Biochemist: The target is elongation factor 1-beta from the TACK group of archaea: MSKVLIRIRILPTETSVDLKELASRISTALKGIADVIRTVEEPIAFGLSALIVDLVMDEREGGTYDIEQTLSSVDGIGELDIVRVSLLSGA

The starting binder is a nanobody, numbered sequentially along its chain: EVQLVESGGGQVETGGSLRLSCQASGSLSSIEFIAWFRQRPGKEREFVATIYNSPPQITYGSSVKGRFTISRDNAKSTVYLQMNSLKPEDTAVYYCYALKGDDDSWGQGTQVTVSS

The predicted pose of the binder on its target:
Amino acid sequence: MSKVLIRIRILPTETSVDLKELASRISTALKGIADVIRTVEEPIAFGLSALIVDLVMDEREGGTYDIEQTLSSVDGIGELDIVRVSLLSGA
Amino acid sequence: EVQLVESGGGQVETGGSLRLSCQASGSLSSIEFIAWFRQRPGKEREFVATIYNSPPQITYGSSVKGRFTISRDNAKSTVYLQMNSLKPEDTAVYYCYALKGDDDSWGQGTQVTVSS
């Protein structure tokens, strides 16, 4: 019953999407499933940024699937990539 | 490899305060974030607070928001957790965690006991 760190990279559907509002919608959608511990905007090109989200949840089968399923209903997400899954293991 | 040493734990009465320290090897500027987790007796580790380096961002777990404050002192390579209005349910081993590049590290933990 360890924790996992999951980093996801989100491209908004369009450049007009307010990324702070998108981050708020994501945090709300994940309540009870994972703790969102960071959201940061990563510039890609002029006028377009990705949203990088770090979250922590309990280690379990289908955890990344649950994240993807939950976020599928959030307005403004154009593409979602799981870019890191790390077990939070002690040294 | 980042090494972390927690300190500042102890016993305190309900309503009291404690300040935990997490001292990191090397500069905090090289560490992506430092977080506090806690493990209550018989429970899984749970998120308490995090402080990211760049851009700076602080996040709290819902059970501690408004009562705990995370901060850092770059000169001492130390992250603090100020815990106020402590409750018996805050009794736990508190662990510091750091992410640096692809490496992560946990401290050995410090015991906090809140008596009623």

Structural biologist: All the structures and outcomes we discuss are computed predictions, not experimental measurements.

Biochemist: Is predicted binding impaired by E to A at position 32 of the binder?

Structural biologist: Yes, severely. E32, in CDR1, forms a salt bridge with the target's R7, although it also lies near the like-charged target residue D54. The alanine mutant has no reliable docking arrangement, which suggests that the bridge is worth more than the repulsion costs.

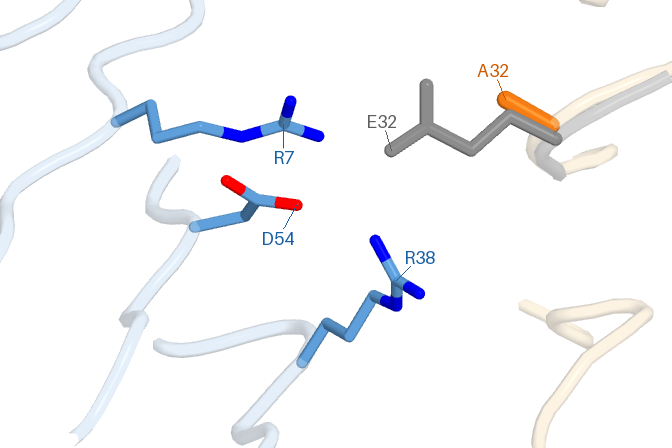
E to A at position 32 near target R7, R38 and D54, with the old side chain gray, the new one orange and target residues blue. Each close-up shows one of several predicted models, with close polar atoms joined by dashes; the text counts only contacts that most of the models share.

Biochemist: Does the mutant with F to N at position 33 show enhanced predicted affinity over the parent sequence?

Structural biologist: No, greatly diminished. F33, also in CDR1, rests against L5 and I37, two hydrophobic strand residues of the target. With asparagine the complex becomes uncertain, probably because a small polar amide covers that patch poorly.

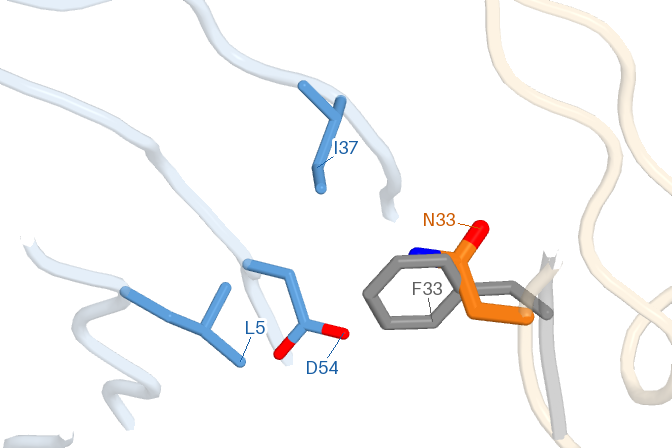
F to N at position 33, overlaid on the parent's pose, with target L5, I37 and D54.

Biochemist: Will Y to E at position 52 let the binder engage the target more strongly in the prediction?

Structural biologist: No, less strongly. Y52, in CDR2, lies against the target's I37, R38 and D54 and hydrogen-bonds to D54. Glutamate gives up the ring and may bring its charge too near that aspartate, but its placement is too uncertain to tell.

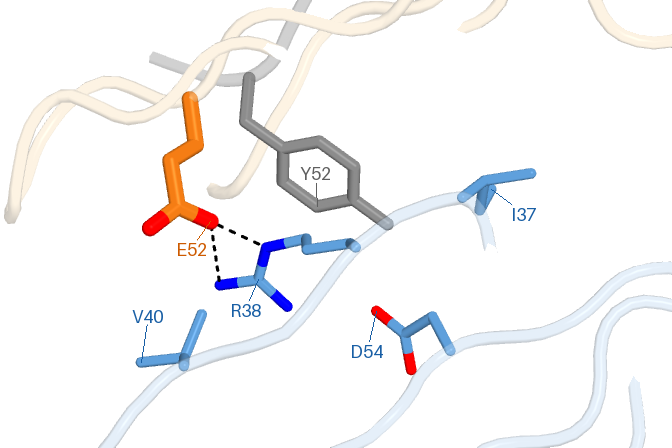
Y to E at position 52, with target I37, R38, V40 and D54.

Biochemist: Does N to S at position 53 weaken modelled binding?

Structural biologist: No, it looks unaffected. Neither side chain makes a consistent target contact from this CDR2 position, so there seems little to gain or lose. We keep asparagine.

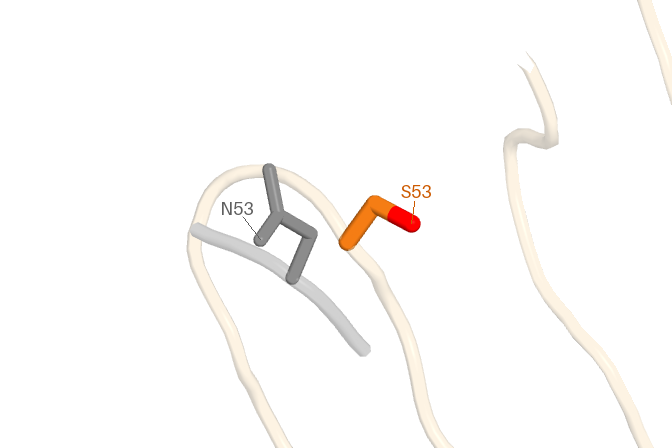
N to S at position 53, with no target residue close enough to be drawn.

Biochemist: Give a verdict on Q to R at position 57, G to L at 101 and D to F at 102 together: tighter, looser or the same predicted binding?

Structural biologist: Much looser. Q57, in CDR2, leans on the target's R38 and hydrogen-bonds to the backbone of its T39. In CDR3, the G101 backbone and the D102 carboxylate both hold target R84. The mutant has no dependable pose. Charge repulsion from R38 or crowding near R84 could contribute, but the three mutations can't be separated.

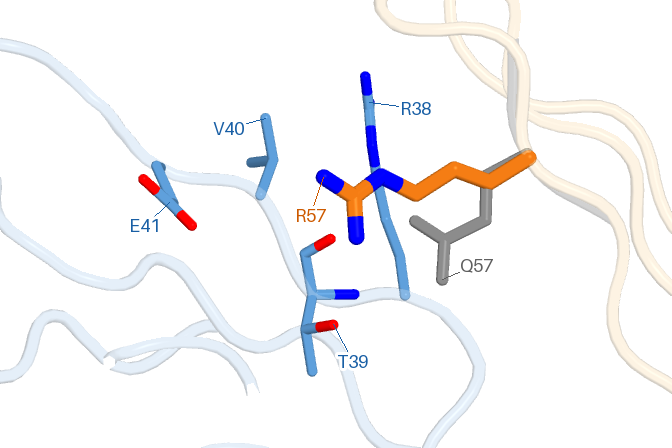
Q to R at position 57, overlaid on the parent's pose, with target R38, T39, V40 and E41.

Biochemist: Is predicted binding impaired by D to Q at position 102 alone?

Structural biologist: No, it's preserved. The salt bridge with target R84 disappears and glutamine only grazes that arginine, so this bridge appears dispensable. With nothing gained, the parent sequence stays.

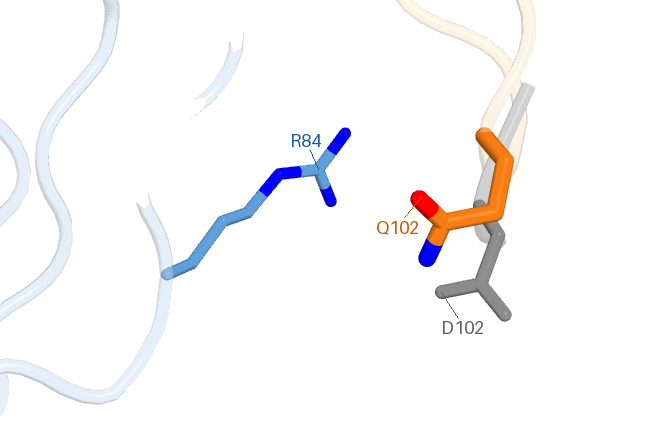
D to Q at position 102, with target R84.

Biochemist: Does the mutant with Y to M at position 52 show enhanced computed affinity?

Structural biologist: No, sharply diminished, and it doesn't dock convincingly. Methionine can't reproduce tyrosine's hydrogen bond to target D54 or its flat surface against I37 and R38. Hydrophobicity alone seems insufficient here.

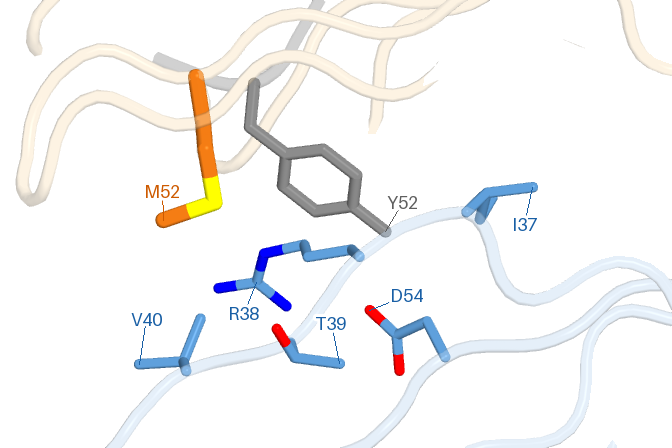
Y to M at position 52, with target I37, R38, T39, V40 and D54.

Biochemist: Will F to M at position 33, Y to F at 52 and D to E at 104 let the modelled binder engage more strongly?

Structural biologist: No, far less strongly, with no settled pose. The mutations look conservative, yet they remove the ring covering target L5 and I37 and the hydroxyl that can bond to target D54. They also lengthen D104, a CDR3 residue that just brushes the target from L87 to S89. Any of them could contribute.

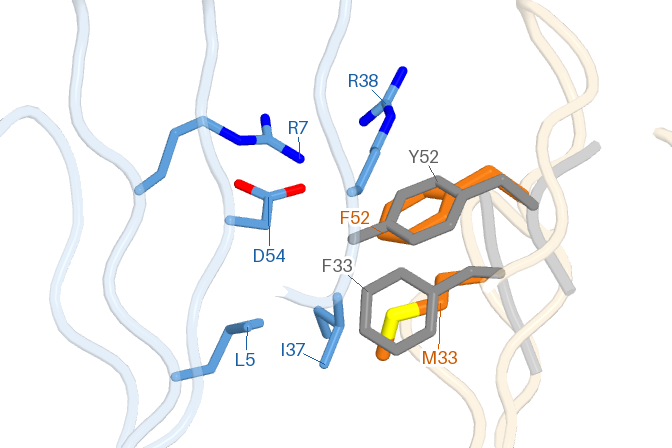
Y to F at position 52 and F to M at 33, with target L5, R7, I37, R38 and D54.

Biochemist: Does T to I at position 59 weaken predicted binding?

Structural biologist: Yes, drastically. T59, in CDR2, both touches target I37 and hydrogen-bonds to its backbone. Isoleucine is similarly branched, but larger and without a hydroxyl, and the binder's position becomes unclear. I infer that a small polar group suits this stretch of strand.

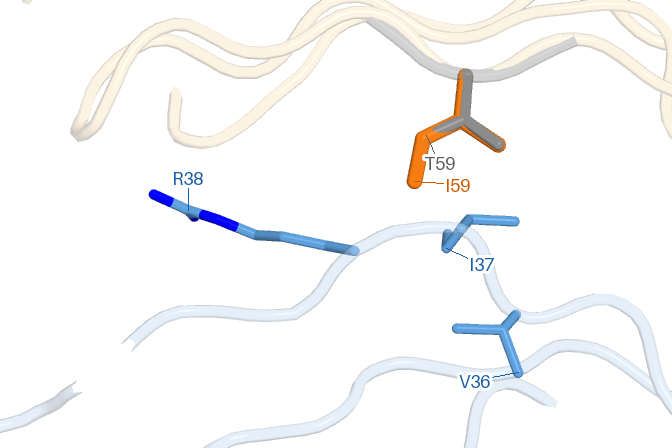
T to I at position 59, overlaid on the parent's pose, with target V36, I37 and R38.

Biochemist: Your verdict on F to R at position 33: tighter, looser or the same in the prediction?

Structural biologist: Far looser, with no trustworthy complex. Like asparagine, arginine replaces the ring over target L5 and I37 with a polar group. Since both a short and a long replacement do badly, the hydrophobic surface is probably what matters.

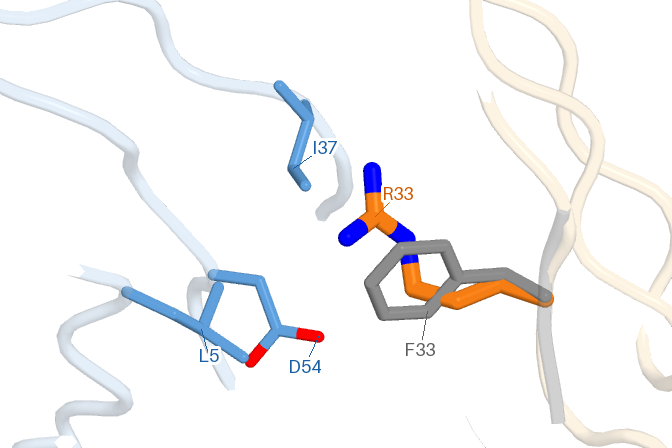
F to R at position 33, overlaid on the parent's pose, with target L5, I37 and D54.

Biochemist: Is modelled binding impaired by S to W at position 54, P to M at 55 and G to E at 101?

Structural biologist: Yes, heavily. All three original residues make backbone hydrogen bonds: S54 and P55 in CDR2 to target R38, which the proline also rests on, and G101 to target R84. No clear pose emerges. Replacing proline and glycine may reshape the loops, though I can't single out one mutation.

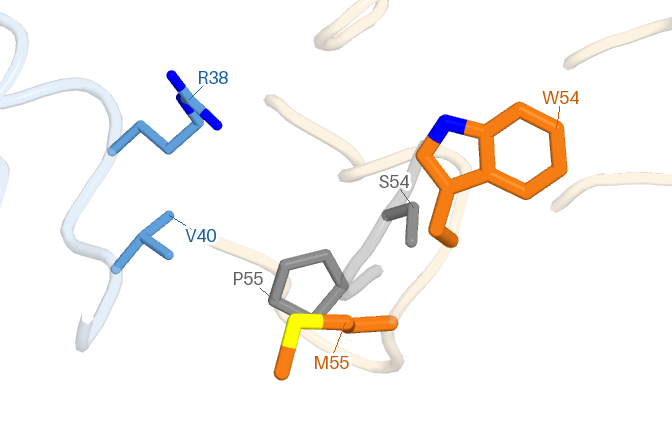
P to M at position 55 and S to W at 54, with target R38 and V40.

Biochemist: Does the mutant with Y to D at position 52 show enhanced predicted affinity over the parent sequence?

Structural biologist: Yes, enhanced. Tyrosine's contacts with target I37 and D54 go, while aspartate sits against target R38 and forms a salt bridge with it. Glutamate carries the same charge without the benefit, so the shorter reach probably matters.

The wider interface shifts too. Binder F33 now meets R38, T50 bonds to the I37 backbone, E44 pairs with target K3, and E32 is no longer close to D54. Binder F37 loses target V56, and R45 loses its backbone bond to K3. This mutant becomes the parent sequence.

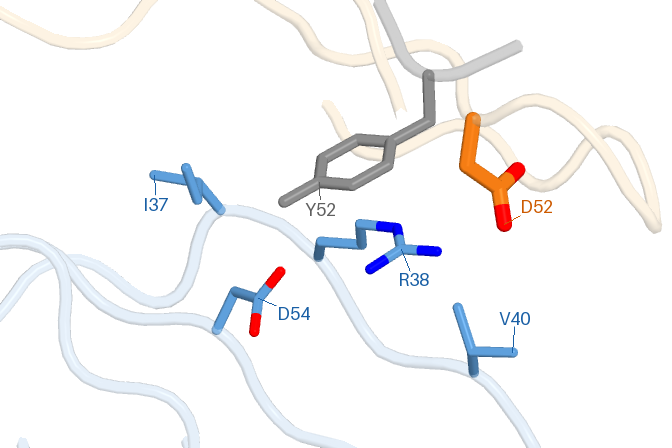
Y to D at position 52, with target I37, R38, V40 and D54.

Biochemist: Will L to W at position 99 let the binder engage more strongly in the prediction?

Structural biologist: No, less strongly. L99, in CDR3, only skims target L5, R7 and R84, and tryptophan does no more with R7, R84 and S86. Binder W106 gains contacts with target S89, but E32 loses a salt bridge that it makes with R38 in the parent sequence, which may explain the decline.

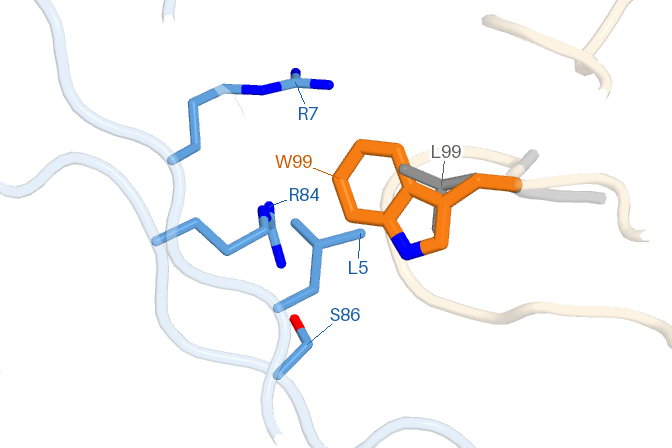
L to W at position 99, with target L5, R7, R84 and S86.

Biochemist: Do T to A at position 50, P to I at 55 and Y to M at 97 weaken computed binding?

Structural biologist: Yes, they do. In CDR2, A50 lacks threonine's bond to the target's I37 backbone and its contact with R38, though I55 meets target V40 more fully than proline. In CDR3, M97 loses tyrosine's hold on target L88.

Elsewhere, binder F37, R45 and T59 regain contacts, while the E44 bridge to K3 and the W106 bond to the S89 backbone vanish. The losses apparently outweigh the gains, but no single mutation can be blamed.

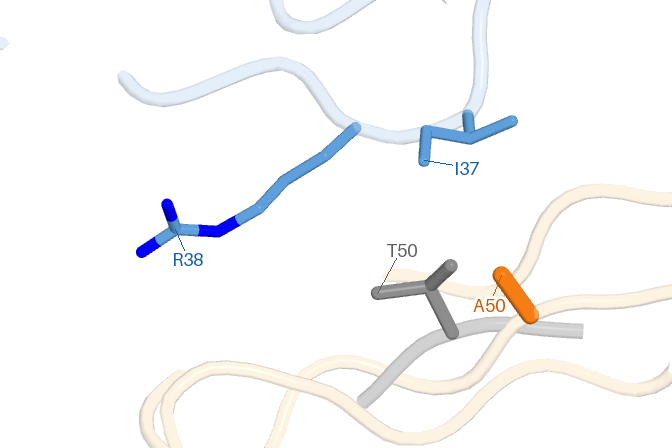
T to A at position 50, with target I37 and R38.

Biochemist: And Q to W at position 57: tighter, looser or the same predicted binding?

Structural biologist: About the same. In the current parent sequence, glutamine hardly reaches target T39, V40 and E41. Tryptophan settles against V40, but that extra contact seems to add little, and it isn't carried forward here.

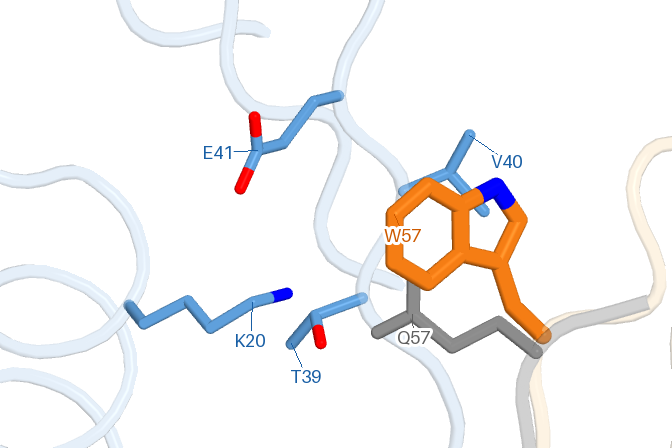
Q to W at position 57, with target K20, T39, V40 and E41.

Biochemist: Is predicted binding impaired by D to Y at position 52, N to S at 53 and D to N at 104?

Structural biologist: Yes, severely, and the docking is unresolved. Restoring tyrosine removes the salt bridge to target R38. Position 53 has no lasting contact, but D104 now bonds to both the side chain and backbone of target S89, which asparagine might do less well. The starting binder accommodates tyrosine, so that reversal alone may not explain so large a drop.

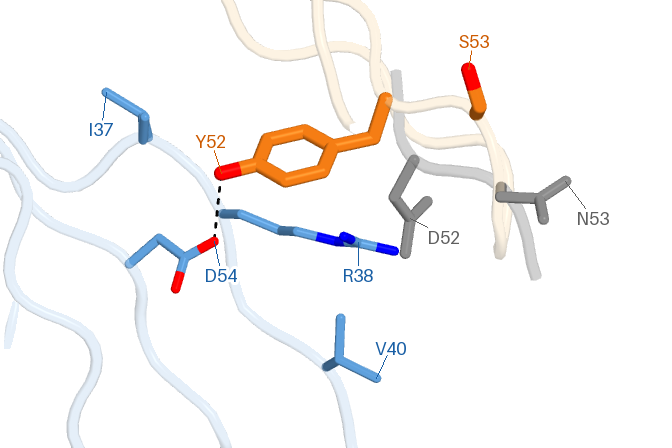
D to Y at position 52 and N to S at 53, with target I37, R38, V40 and D54.

Biochemist: Does the mutant with Q to W at position 57, Y to F at 97 and L to W at 99 show enhanced modelled affinity?

Structural biologist: Yes, enhanced, and it becomes the parent sequence. W57 lies against target V40 and E41, F97 keeps the contact with L88, and W99 nestles against L5, S86 and L88, where leucine makes only glancing contacts.

Alone, W57 is neutral and W99 unfavorable, so the gain belongs to the combination. Perhaps removing the hydroxyl at 97 helps W99 settle, but no mutant isolates that change.

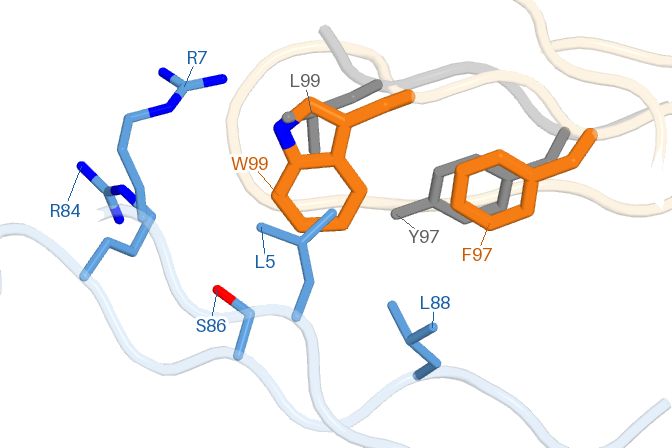
L to W at position 99 and Y to F at 97, with target L5, R7, R84, S86 and L88.

Biochemist: Will E to K at position 32, T to F at 50 and W to S at 99 let the binder engage more strongly in the prediction?

Structural biologist: No, far less strongly, and no credible pose remains. Lysine puts a positive charge where E32 bridges target R7 and R38. Phenylalanine adds bulk where T50 bonds to the I37 backbone, and serine removes the ring covering L5, S86 and L88. Each is plausibly harmful, but their shares are unknown.

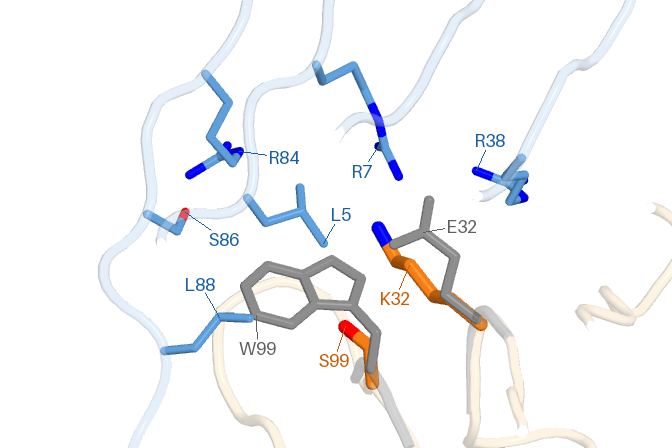
W to S at position 99 and E to K at 32, overlaid on the parent's pose, with target L5, R7, R38, R84, S86 and L88.

Biochemist: Which design is best overall?

Structural biologist: The one carrying Y to D at position 52, Q to W at 57, Y to F at 97 and L to W at 99. It is predicted to bind far better than the start, with a confidently modelled interface.

Its sequence is: EVQLVESGGGQVETGGSLRLSCQASGSLSSIEFIAWFRQRPGKEREFVATIDNSPPWITYGSSVKGRFTISRDNAKSTVYLQMNSLKPEDTAVYYCFAWKGDDDSWGQGTQVTVSS

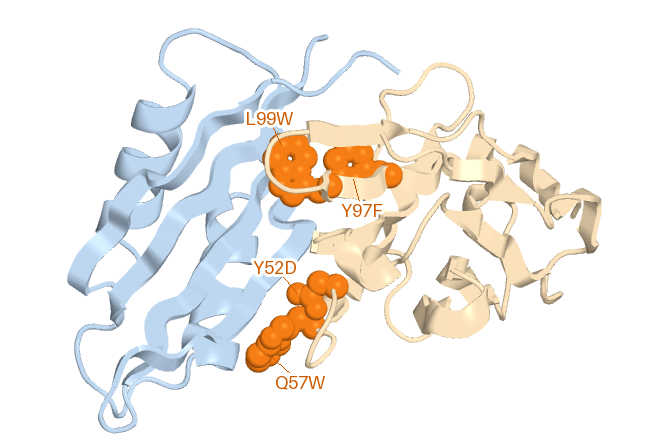
The whole final complex, with the target pale blue, the binder pale orange and side chains that differ from the start as orange spheres.

Biochemist: So what does this target want from a binder?

Structural biologist: The predictions favor acidic side chains facing its strand arginines: E32 for R7 and R38, and specifically the short D52 for R38. They favor aromatic cover for its hydrophobic residues, with F33 over L5 and I37, helped at I37 by framework F37 and F47. F97 and W99 around L88, with W57 on V40 and E41, are favored as a set.

Small threonines at binder positions 50 and 59 suit the strand at I37. At the target's chain ends, binder E44 pairs with K3, while D104 and W106 hydrogen-bond to S89. Positions 53 and 102 look more tolerant, at least of serine and glutamine respectively.

The predictions argue against removing the acid at 32, polar residues at 33, glutamate or methionine at 52, and isoleucine at 59. They also warn against adding a large ring and expecting it to help on its own.